Engineer: The target is an Asgard group single-stranded DNA binding protein with an Ssb-like OB fold domain: MPTNICDIQPNTNVDIKARVLMMQPPRTVRSKQGSPLQVAEAILGDSTGRIPLTLWQKQIYLVKVGNVVEITSAYASSFQGITRITLGRTGRLKVIEDPEFPTLHDLLQEIREEDDD

The starting nanobody, numbered sequentially along its chain, is: QVQLQESGGGLVQAGGSLRLSCKASGIFFFDFFLTWYRQAPGKERELVALINFDPPIWTVDSVKGRFTISRDNVQNTVYLEMNNLKPEDTAVYYCNAINFVRFKKYWGQGTQVTVSS

Structure prediction before any mutation:
Amino acid sequence: MPTNICDIQPNTNVDIKARVLMMQPPRTVRSKQGSPLQVAEAILGDSTGRIPLTLWQKQIYLVKVGNVVEITSAYASSFQGITRITLGRTGRLKVIEDPEFPTLHDLLQEIREEDDD
Amino acid sequence: QVQLQESGGGLVQAGGSLRLSCKASGIFFFDFFLTWYRQAPGKERELVALINFDPPIWTVDSVKGRFTISRDNVQNTVYLEMNNLKPEDTAVYYCNAINFVRFKKYWGQGTQVTVSS
Repeated sequence: MPTNICDIQPNTNVDIKARVLMMQPPRTVRSKQGSPLQVAEAILGDSTGRIPLTLWQKQIYLVKVGNVVEITSAYASSFQGITRITLGRTGRLKVIEDPEFPTLHDLLQEIREEDDD
Repeated sequence: QVQLQESGGGLVQAGGSLRLSCKASGIFFFDFFLTWYRQAPGKERELVALINFDPPIWTVDSVKGRFTISRDNVQNTVYLEMNNLKPEDTAVYYCNAINFVRFKKYWGQGTQVTVSS
């Protein structure tokens, strides 16, 4: 059974079902050995919360904004109090159809408004 | 400070076309997820179209094939090309930006689109 995003614990492998809410454009970074790598962050959401997913290389092109995804064996980690996930070597991602999953509109409306000016 | 300025609205006959623009300032354009919403009289604001960083990724079914979202990263501008307009499209159209880092929403002032029979 998939874990609710709000319940994801760092330093565990998790199975989740979520909608892709947002994606940053791919960027080029360098590996420890100096090789170029493409990376992009996606923001996933369910009715309980949101979580960044880091996608590397070909993984970036597995999803689009609005897709519902099932991810198995994703690795959750924490940095400065922010939990995020990656597929790693064992994680798998599948785009699925789930007409009862919260819509993109519903999940985007849960993001708080703030007067930044 | 983040500022969004919509333009291009007006009065148009059914079957006509309009192009809306949203010029963003005070932002690093790649850090924001940009969308168009609309609000008809007596109705809640609804999502119309969204784009991540290149061609339209998603539009609501009622405007599919008629509306196209695009962006110009040099001019920090998002466009909504509206074709084959119908009286049901009459609404105030709002530009919205969501910050990837802070998960905060920002709204423009809106531009009125009125489609007559």

Analyst: All structures and binding outcomes here are computed estimates, untested by experiment.

Engineer: What do p.Asn52Ser and p.Trp58Tyr do to the nanobody?

Analyst: The design comes out behind the start in the prediction. The binder's Asn52 rests against target Val65, and Trp58 against target Leu104. The variant has no reliable placement, so neither edit can be singled out.

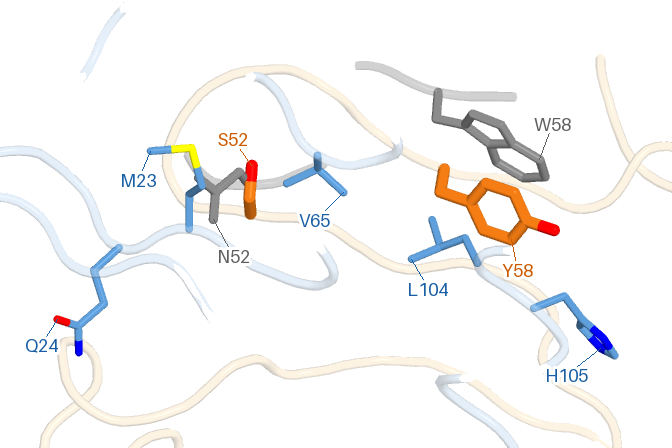
Edits p.Asn52Ser and p.Trp58Tyr near target Val65 and Leu104, with old side chains gray, new ones orange and target residues blue. Dashes in these pictures mark polar contacts in a single prediction; the discussion ignores those that don't recur across predictions.

Engineer: And p.Asn52Ser, p.Phe53Pro and p.Trp58Tyr together?

Analyst: That is also a poorer predicted binder. It additionally removes the CDR2 ring lying against target Pro25 and Pro26, and its position is again uncertain.

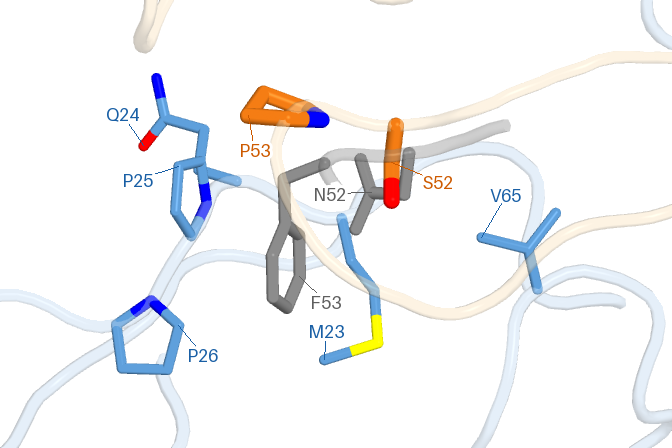
Edits p.Phe53Pro and p.Asn52Ser, overlaid on the earlier pose, near target Pro25, Pro26 and Val65.

Engineer: What about p.Phe33Asn with p.Lys105Asp?

Analyst: It falls behind in the prediction. In the starting design, still the incumbent, Phe33 touches target Met22 and Val65, while Lys105 hydrogen-bonds to the backbone of target Leu108 and Arg112. The model cannot say what replaces those contacts.

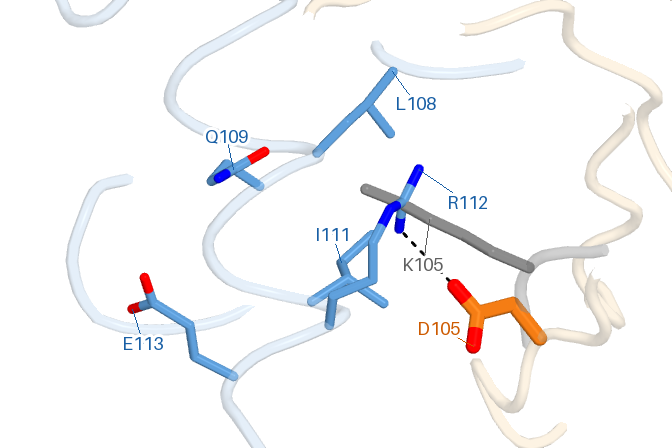
Edit p.Lys105Asp near target Leu108, Arg112 and Glu113.

Engineer: Suppose p.Phe33Asn joins p.Asn52Ser and p.Phe53Pro.

Analyst: This design comes out ahead in the prediction and becomes the incumbent. Asn33 keeps contact with target Met22 and hydrogen-bonds to the backbone of target Leu21. Ser52 bonds to the target's Met23 backbone, Pro53 settles against Met22, and the binder's Asp54 pairs backbone to backbone with Met23. Shedding bulky rings plausibly lets the loops reach this strand. All three edits appeared in losing designs, so the credit belongs to the combination.

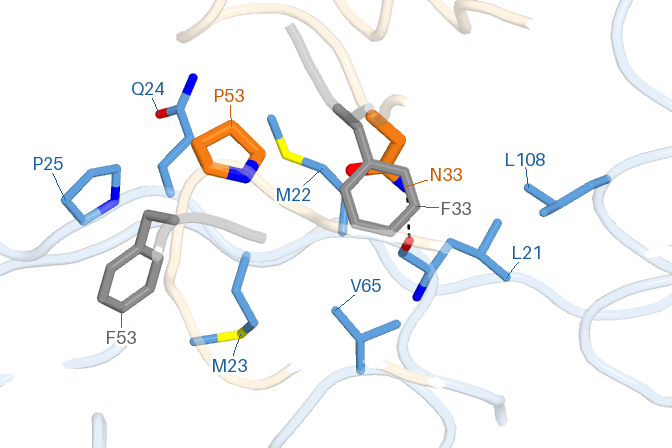
Edits p.Phe53Pro and p.Phe33Asn beside target Leu21, Met22 and Met23.

Engineer: How does p.Lys105Asp fare alone on that incumbent?

Analyst: It is a far poorer predicted binder, with no dependable pose. The binder's Lys105 lies along target Ile111 and Glu113 and bonds to the Leu108 backbone. Aspartate is shorter and brings negative charge toward an acidic tail, either of which may hurt.

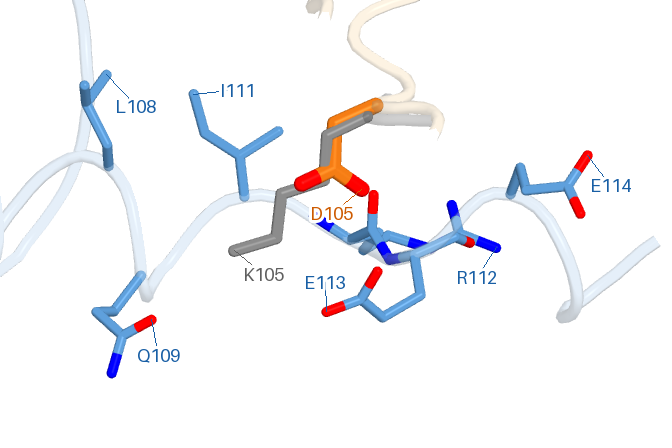
Edit p.Lys105Asp, overlaid on the earlier pose, near target Leu108, Ile111 and Glu113.

Engineer: What happens with p.Phe32Tyr, p.Pro53Arg and p.Asp54Leu?

Analyst: The prediction puts it far behind, and its docking is unresolved. Phe32 only grazes target Met22, but Pro53 sits against it and Asp54 pairs with the target's Met23 backbone. Larger side chains might disturb that close approach.

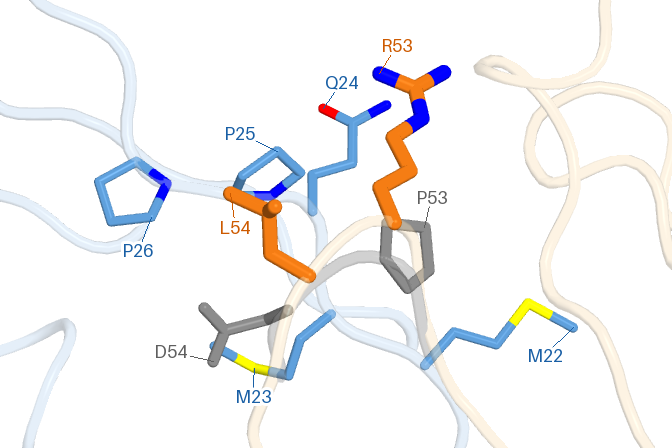
Edits p.Asp54Leu and p.Pro53Arg near target Met22, Met23 and Gln24.

Engineer: And p.Ile98Leu by itself?

Analyst: It comes out far behind in the prediction. Ile98, in CDR3, contacts target Leu108 and Ile111. Leucine is similarly hydrophobic, yet the model finds no convincing placement, and the contacts do not explain why.

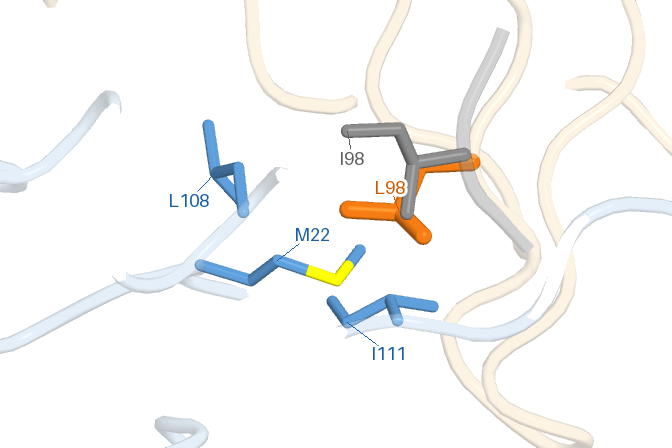
Edit p.Ile98Leu near target Leu108 and Ile111.

Engineer: What of p.Phe30Leu with p.Ser52Leu?

Analyst: The result is a much poorer predicted binder, without a trustworthy pose. Phe30 leans on target Pro25, and Ser52 bonds to the target's Met23 backbone. Leucine lacks serine's hydroxyl and needs more room, though either edit could be responsible.

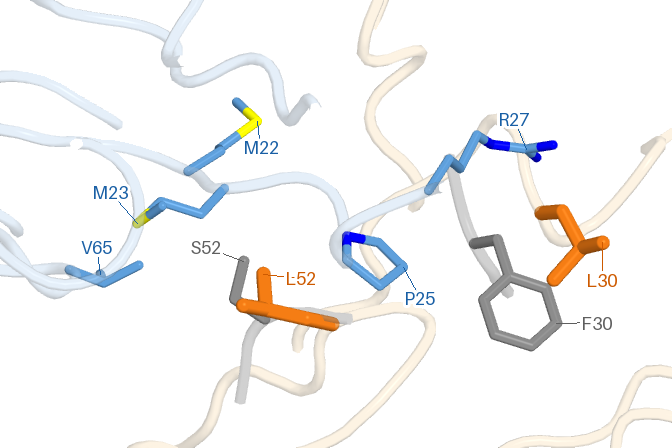
Edits p.Ser52Leu and p.Phe30Leu near target Met23 and Pro25.

Engineer: How about p.Ser52Val with p.Phe103Met?

Analyst: This lands far behind in the prediction too, with an uncertain placement. Valine likewise removes the hydroxyl facing target Met23, while methionine replaces a ring lying against target Ile43 and Arg50. Their effects cannot be separated.

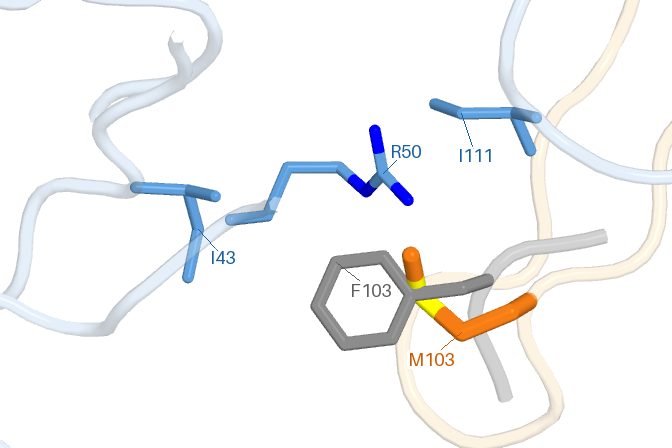
Edit p.Phe103Met, overlaid on the earlier pose, near target Ile43 and Arg50.

Engineer: What if p.Pro56Gln accompanies p.Ile98Leu?

Analyst: It is a better predicted binder, and both edits enter the incumbent. Pro56 touches only target Lys64, whereas Gln56 also reaches Met23 and Val65 and hydrogen-bonds to the Val65 backbone. Leu98 keeps target Ile111 but loses Leu108, and Ser52's hydrogen bond lapses. Since p.Ile98Leu alone fares badly, the gain appears to come from glutamine's reach and bonding capacity.

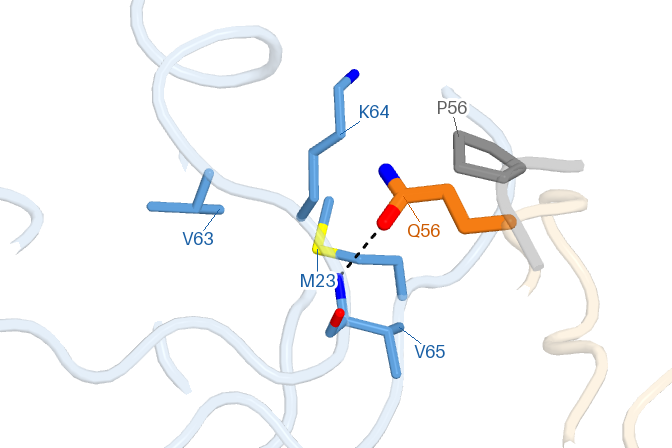
Edit p.Pro56Gln beside target Met23, Lys64 and Val65.

Engineer: Take p.Pro53Val, p.Phe100Tyr and p.Tyr106Lys.

Analyst: That design trails far behind in the prediction. Val53 shifts from target Met22 and Gln24 to Pro25, and Tyr100 gains Gln24 but loses Leu21, Arg50 and Ile111. The binder's Asn33 and Asp54 lose their bonds to the target strand. Lys106 forms a salt bridge with target Asp116, apparently too little compensation.

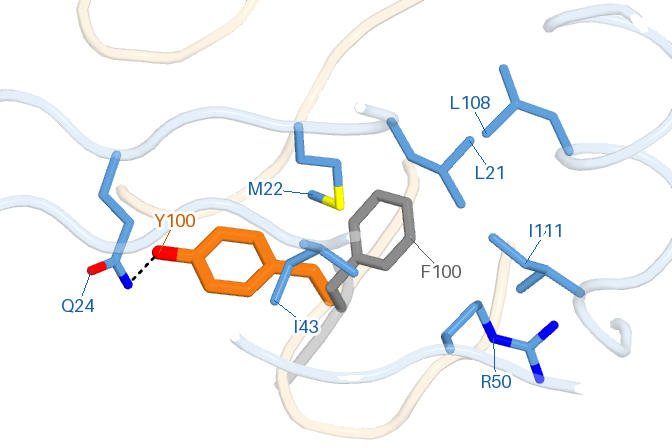
Edit p.Phe100Tyr near target Leu21, Met22, Gln24 and Ile43.

Engineer: And p.Phe100Leu with p.Val101Phe?

Analyst: The pair comes out ahead in the prediction and is carried forward. Leu100 gives up target Arg50 but retains the hydrophobic Leu21, Met22, Ile43 and Ile111. Val101 has no lasting contact, while Phe101 spreads over target Met22, Gln24, Glu41, Ala42 and Ile43. Covering that strand surface probably helps, although neither edit is isolated.

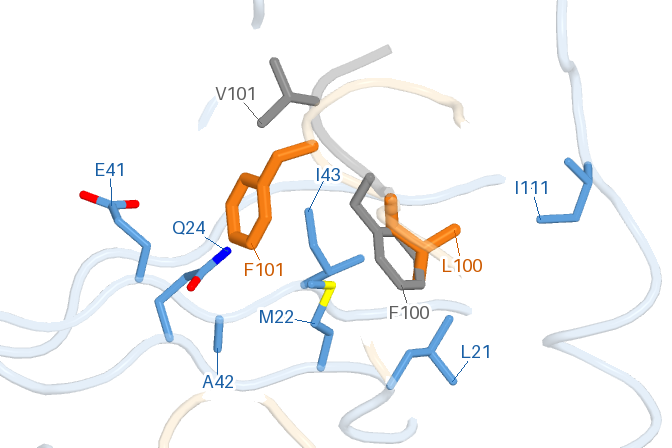
Edits p.Phe100Leu and p.Val101Phe against target Leu21, Met22, Glu41 and Ile43.

Engineer: What do p.Leu100Ala and p.Phe103Ala do?

Analyst: They make a poorer predicted binder. Ala100 gains a backbone hydrogen bond to target Arg50 but no longer reaches Leu21 or Ile111, and the binder's Asp54 loses its pairing with target Met23. Position 103 is marginal before and after, so lost hydrophobic filling at 100 is the likelier cause.

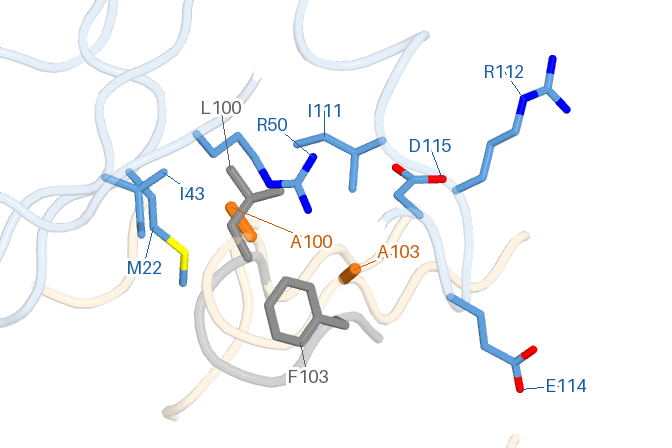
Edits p.Leu100Ala and p.Phe103Ala near target Met22, Ile43, Arg50 and Ile111.

Engineer: How do p.Asn33Thr and p.Phe101Ile compare with the incumbent?

Analyst: They come out far behind in the prediction, with no credible pose. Threonine may be too short for Asn33's bond to the target's Leu21 backbone, and isoleucine lacks the flat face that Phe101 lays across target Met22 and Ile43.

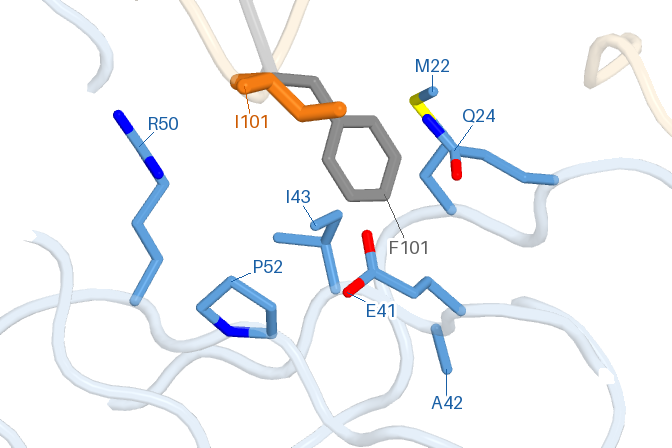
Edit p.Phe101Ile near target Met22, Glu41 and Ile43.

Engineer: What about p.Asp54Ala alone?

Analyst: It is a better predicted binder and takes over as incumbent. Ala54 retains both the packing and the backbone pairing with target Met23, so neither needs the carboxylate. The binder's Ser52 regains its bond to Met23, and Gln56 touches that residue again. A small, uncharged side chain probably lets the loop seat more closely.

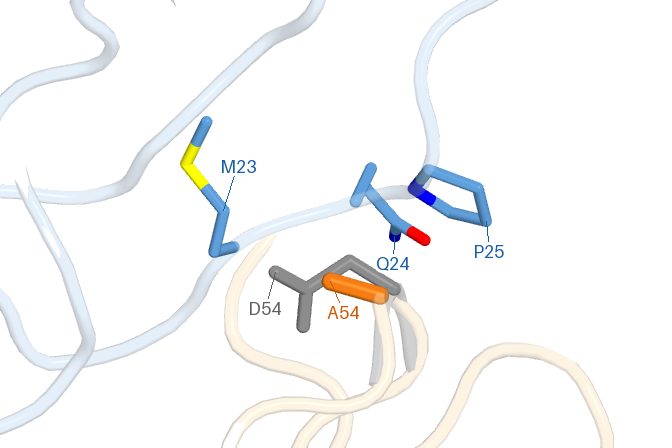
Edit p.Asp54Ala beside target Met23, Gln24 and Pro25.

Engineer: And p.Phe32Ile with p.Leu100Tyr?

Analyst: The prediction leaves it far behind. Position 32 still only brushes target Met22. Tyr100 keeps leucine's partners, adds target Leu108 and bonds to the Leu21 backbone, but the binder's Phe101 loses target Met22 and Pro53 loses Gln24. The larger ring may displace its neighbors, though the contacts hardly explain so large a drop.

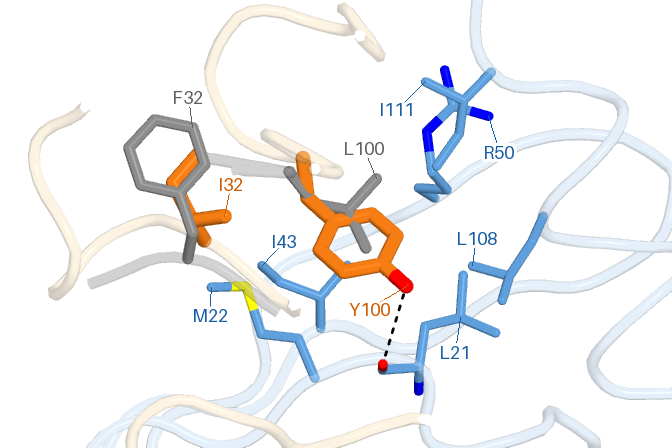
Edits p.Leu100Tyr and p.Phe32Ile near target Leu21, Met22 and Leu108.

Engineer: What follows from p.Pro53Ile with p.Gln56Pro?

Analyst: A far poorer predicted binder. Ile53 loses target Gln24, and Pro56 retains only Lys64, giving up glutamine's bonds to the target's Val63 and Val65 backbone. The binder's Ser52 and Ala54 also lose their bonds to target Met23, suggesting that CDR2 loosens on both sides.

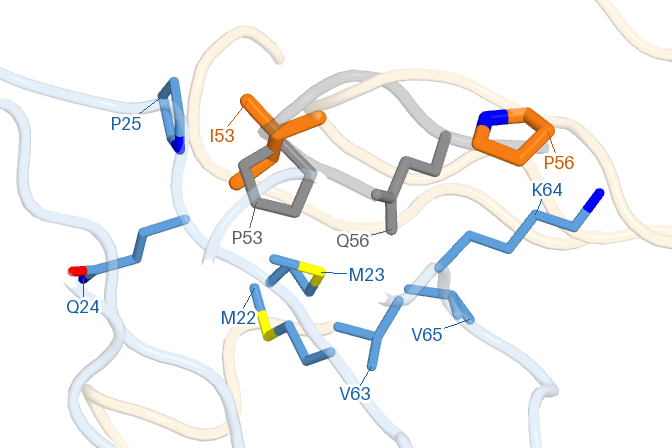
Edits p.Pro53Ile and p.Gln56Pro near target Met23, Gln24, Lys64 and Val65.

Engineer: Consider p.Leu34Val, p.Gln56Ser and p.Lys105Asp.

Analyst: Together they come out behind in the prediction. Position 34 makes no persistent contact either way. The shorter Ser56 keeps target Met23 and Val65 but loses Lys64 and the bond to Val63. Asp105 trades lysine's contacts with target Ile111 and Glu113 for a salt bridge with Arg112, so aspartate can find a partner here, yet the design gains nothing overall.

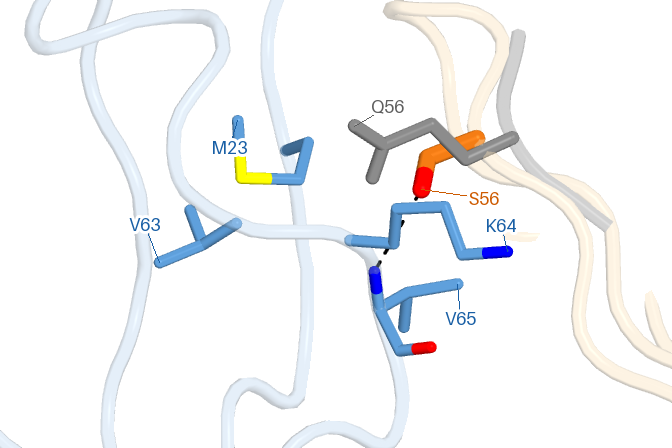
Edit p.Gln56Ser near target Met23, Val63, Lys64 and Val65.

Engineer: And p.Pro53Ile on its own?

Analyst: It is a much poorer predicted binder. Ile53 still touches target Met22 and Pro25 but loses Gln24. The binder's Ser52 and Ala54 again lose their bonds to target Met23, even with Gln56 present. Proline's constrained backbone probably holds the loop in shape for those bonds.

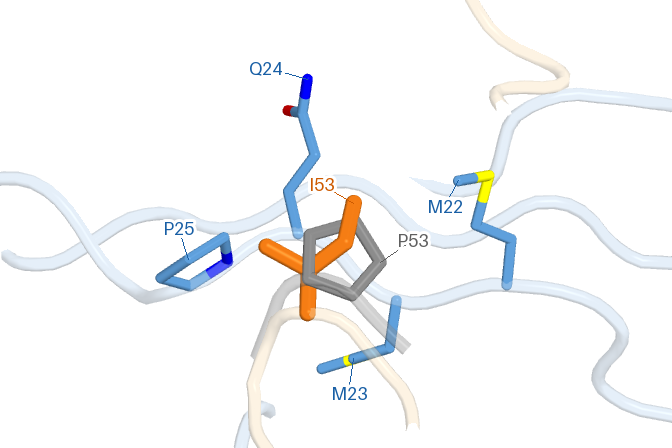
Edit p.Pro53Ile near target Met22, Met23, Gln24 and Pro25.

Engineer: Which design is best overall?

Analyst: The incumbent carrying p.Phe33Asn, p.Asn52Ser, p.Phe53Pro, p.Asp54Ala, p.Pro56Gln, p.Ile98Leu, p.Phe100Leu and p.Val101Phe. It is a far better predicted binder than the start, with a confidently modeled interface.

Its sequence is: QVQLQESGGGLVQAGGSLRLSCKASGIFFFDFNLTWYRQAPGKERELVALISPAPQIWTVDSVKGRFTISRDNVQNTVYLEMNNLKPEDTAVYYCNALNLFRFKKYWGQGTQVTVSS

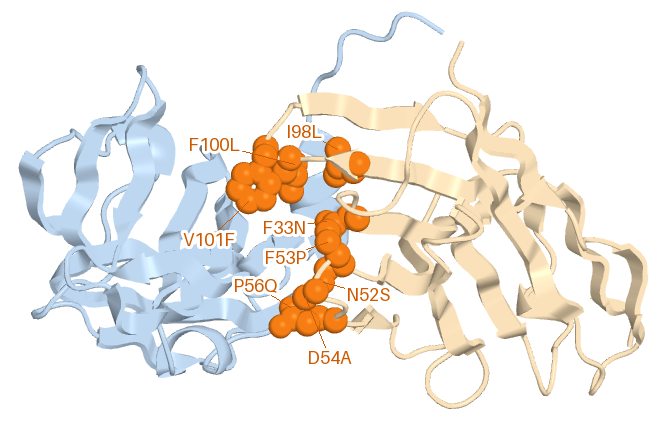
The final complex, with the target pale blue, the binder pale orange and side chains that differ from the start as orange spheres.

Engineer: What does this target want from a binder?

Analyst: The predictions favor close backbone bonding to the target's strand from Leu21 to Met23. On the binder, that means polar Asn33, small hydroxyl-bearing Ser52, rigid Pro53 and small, neutral Ala54, with the longer Gln56 reaching the target's Val63 and Val65 backbone.

They also favor hydrophobic cover for target Met22, Ile43 and Ile111, supplied by a mid-sized Leu100 beside an aromatic Phe101. Binder Leu98 and Lys105 meet target Ile111 and Glu113 respectively, while Trp58, Tyr37 and Leu47 rest on the target helix at Leu104 and His105.

The clearest things to avoid in the binder are isoleucine for Pro53 and aspartate for Lys105, each predicted to be very costly alone. Hydrophobic residues at 52, tyrosine or alanine at 100 and shorter side chains at 56 also look unfavorable, though only alongside other edits. A new salt bridge does not appear to make up for lost packing and backbone bonds.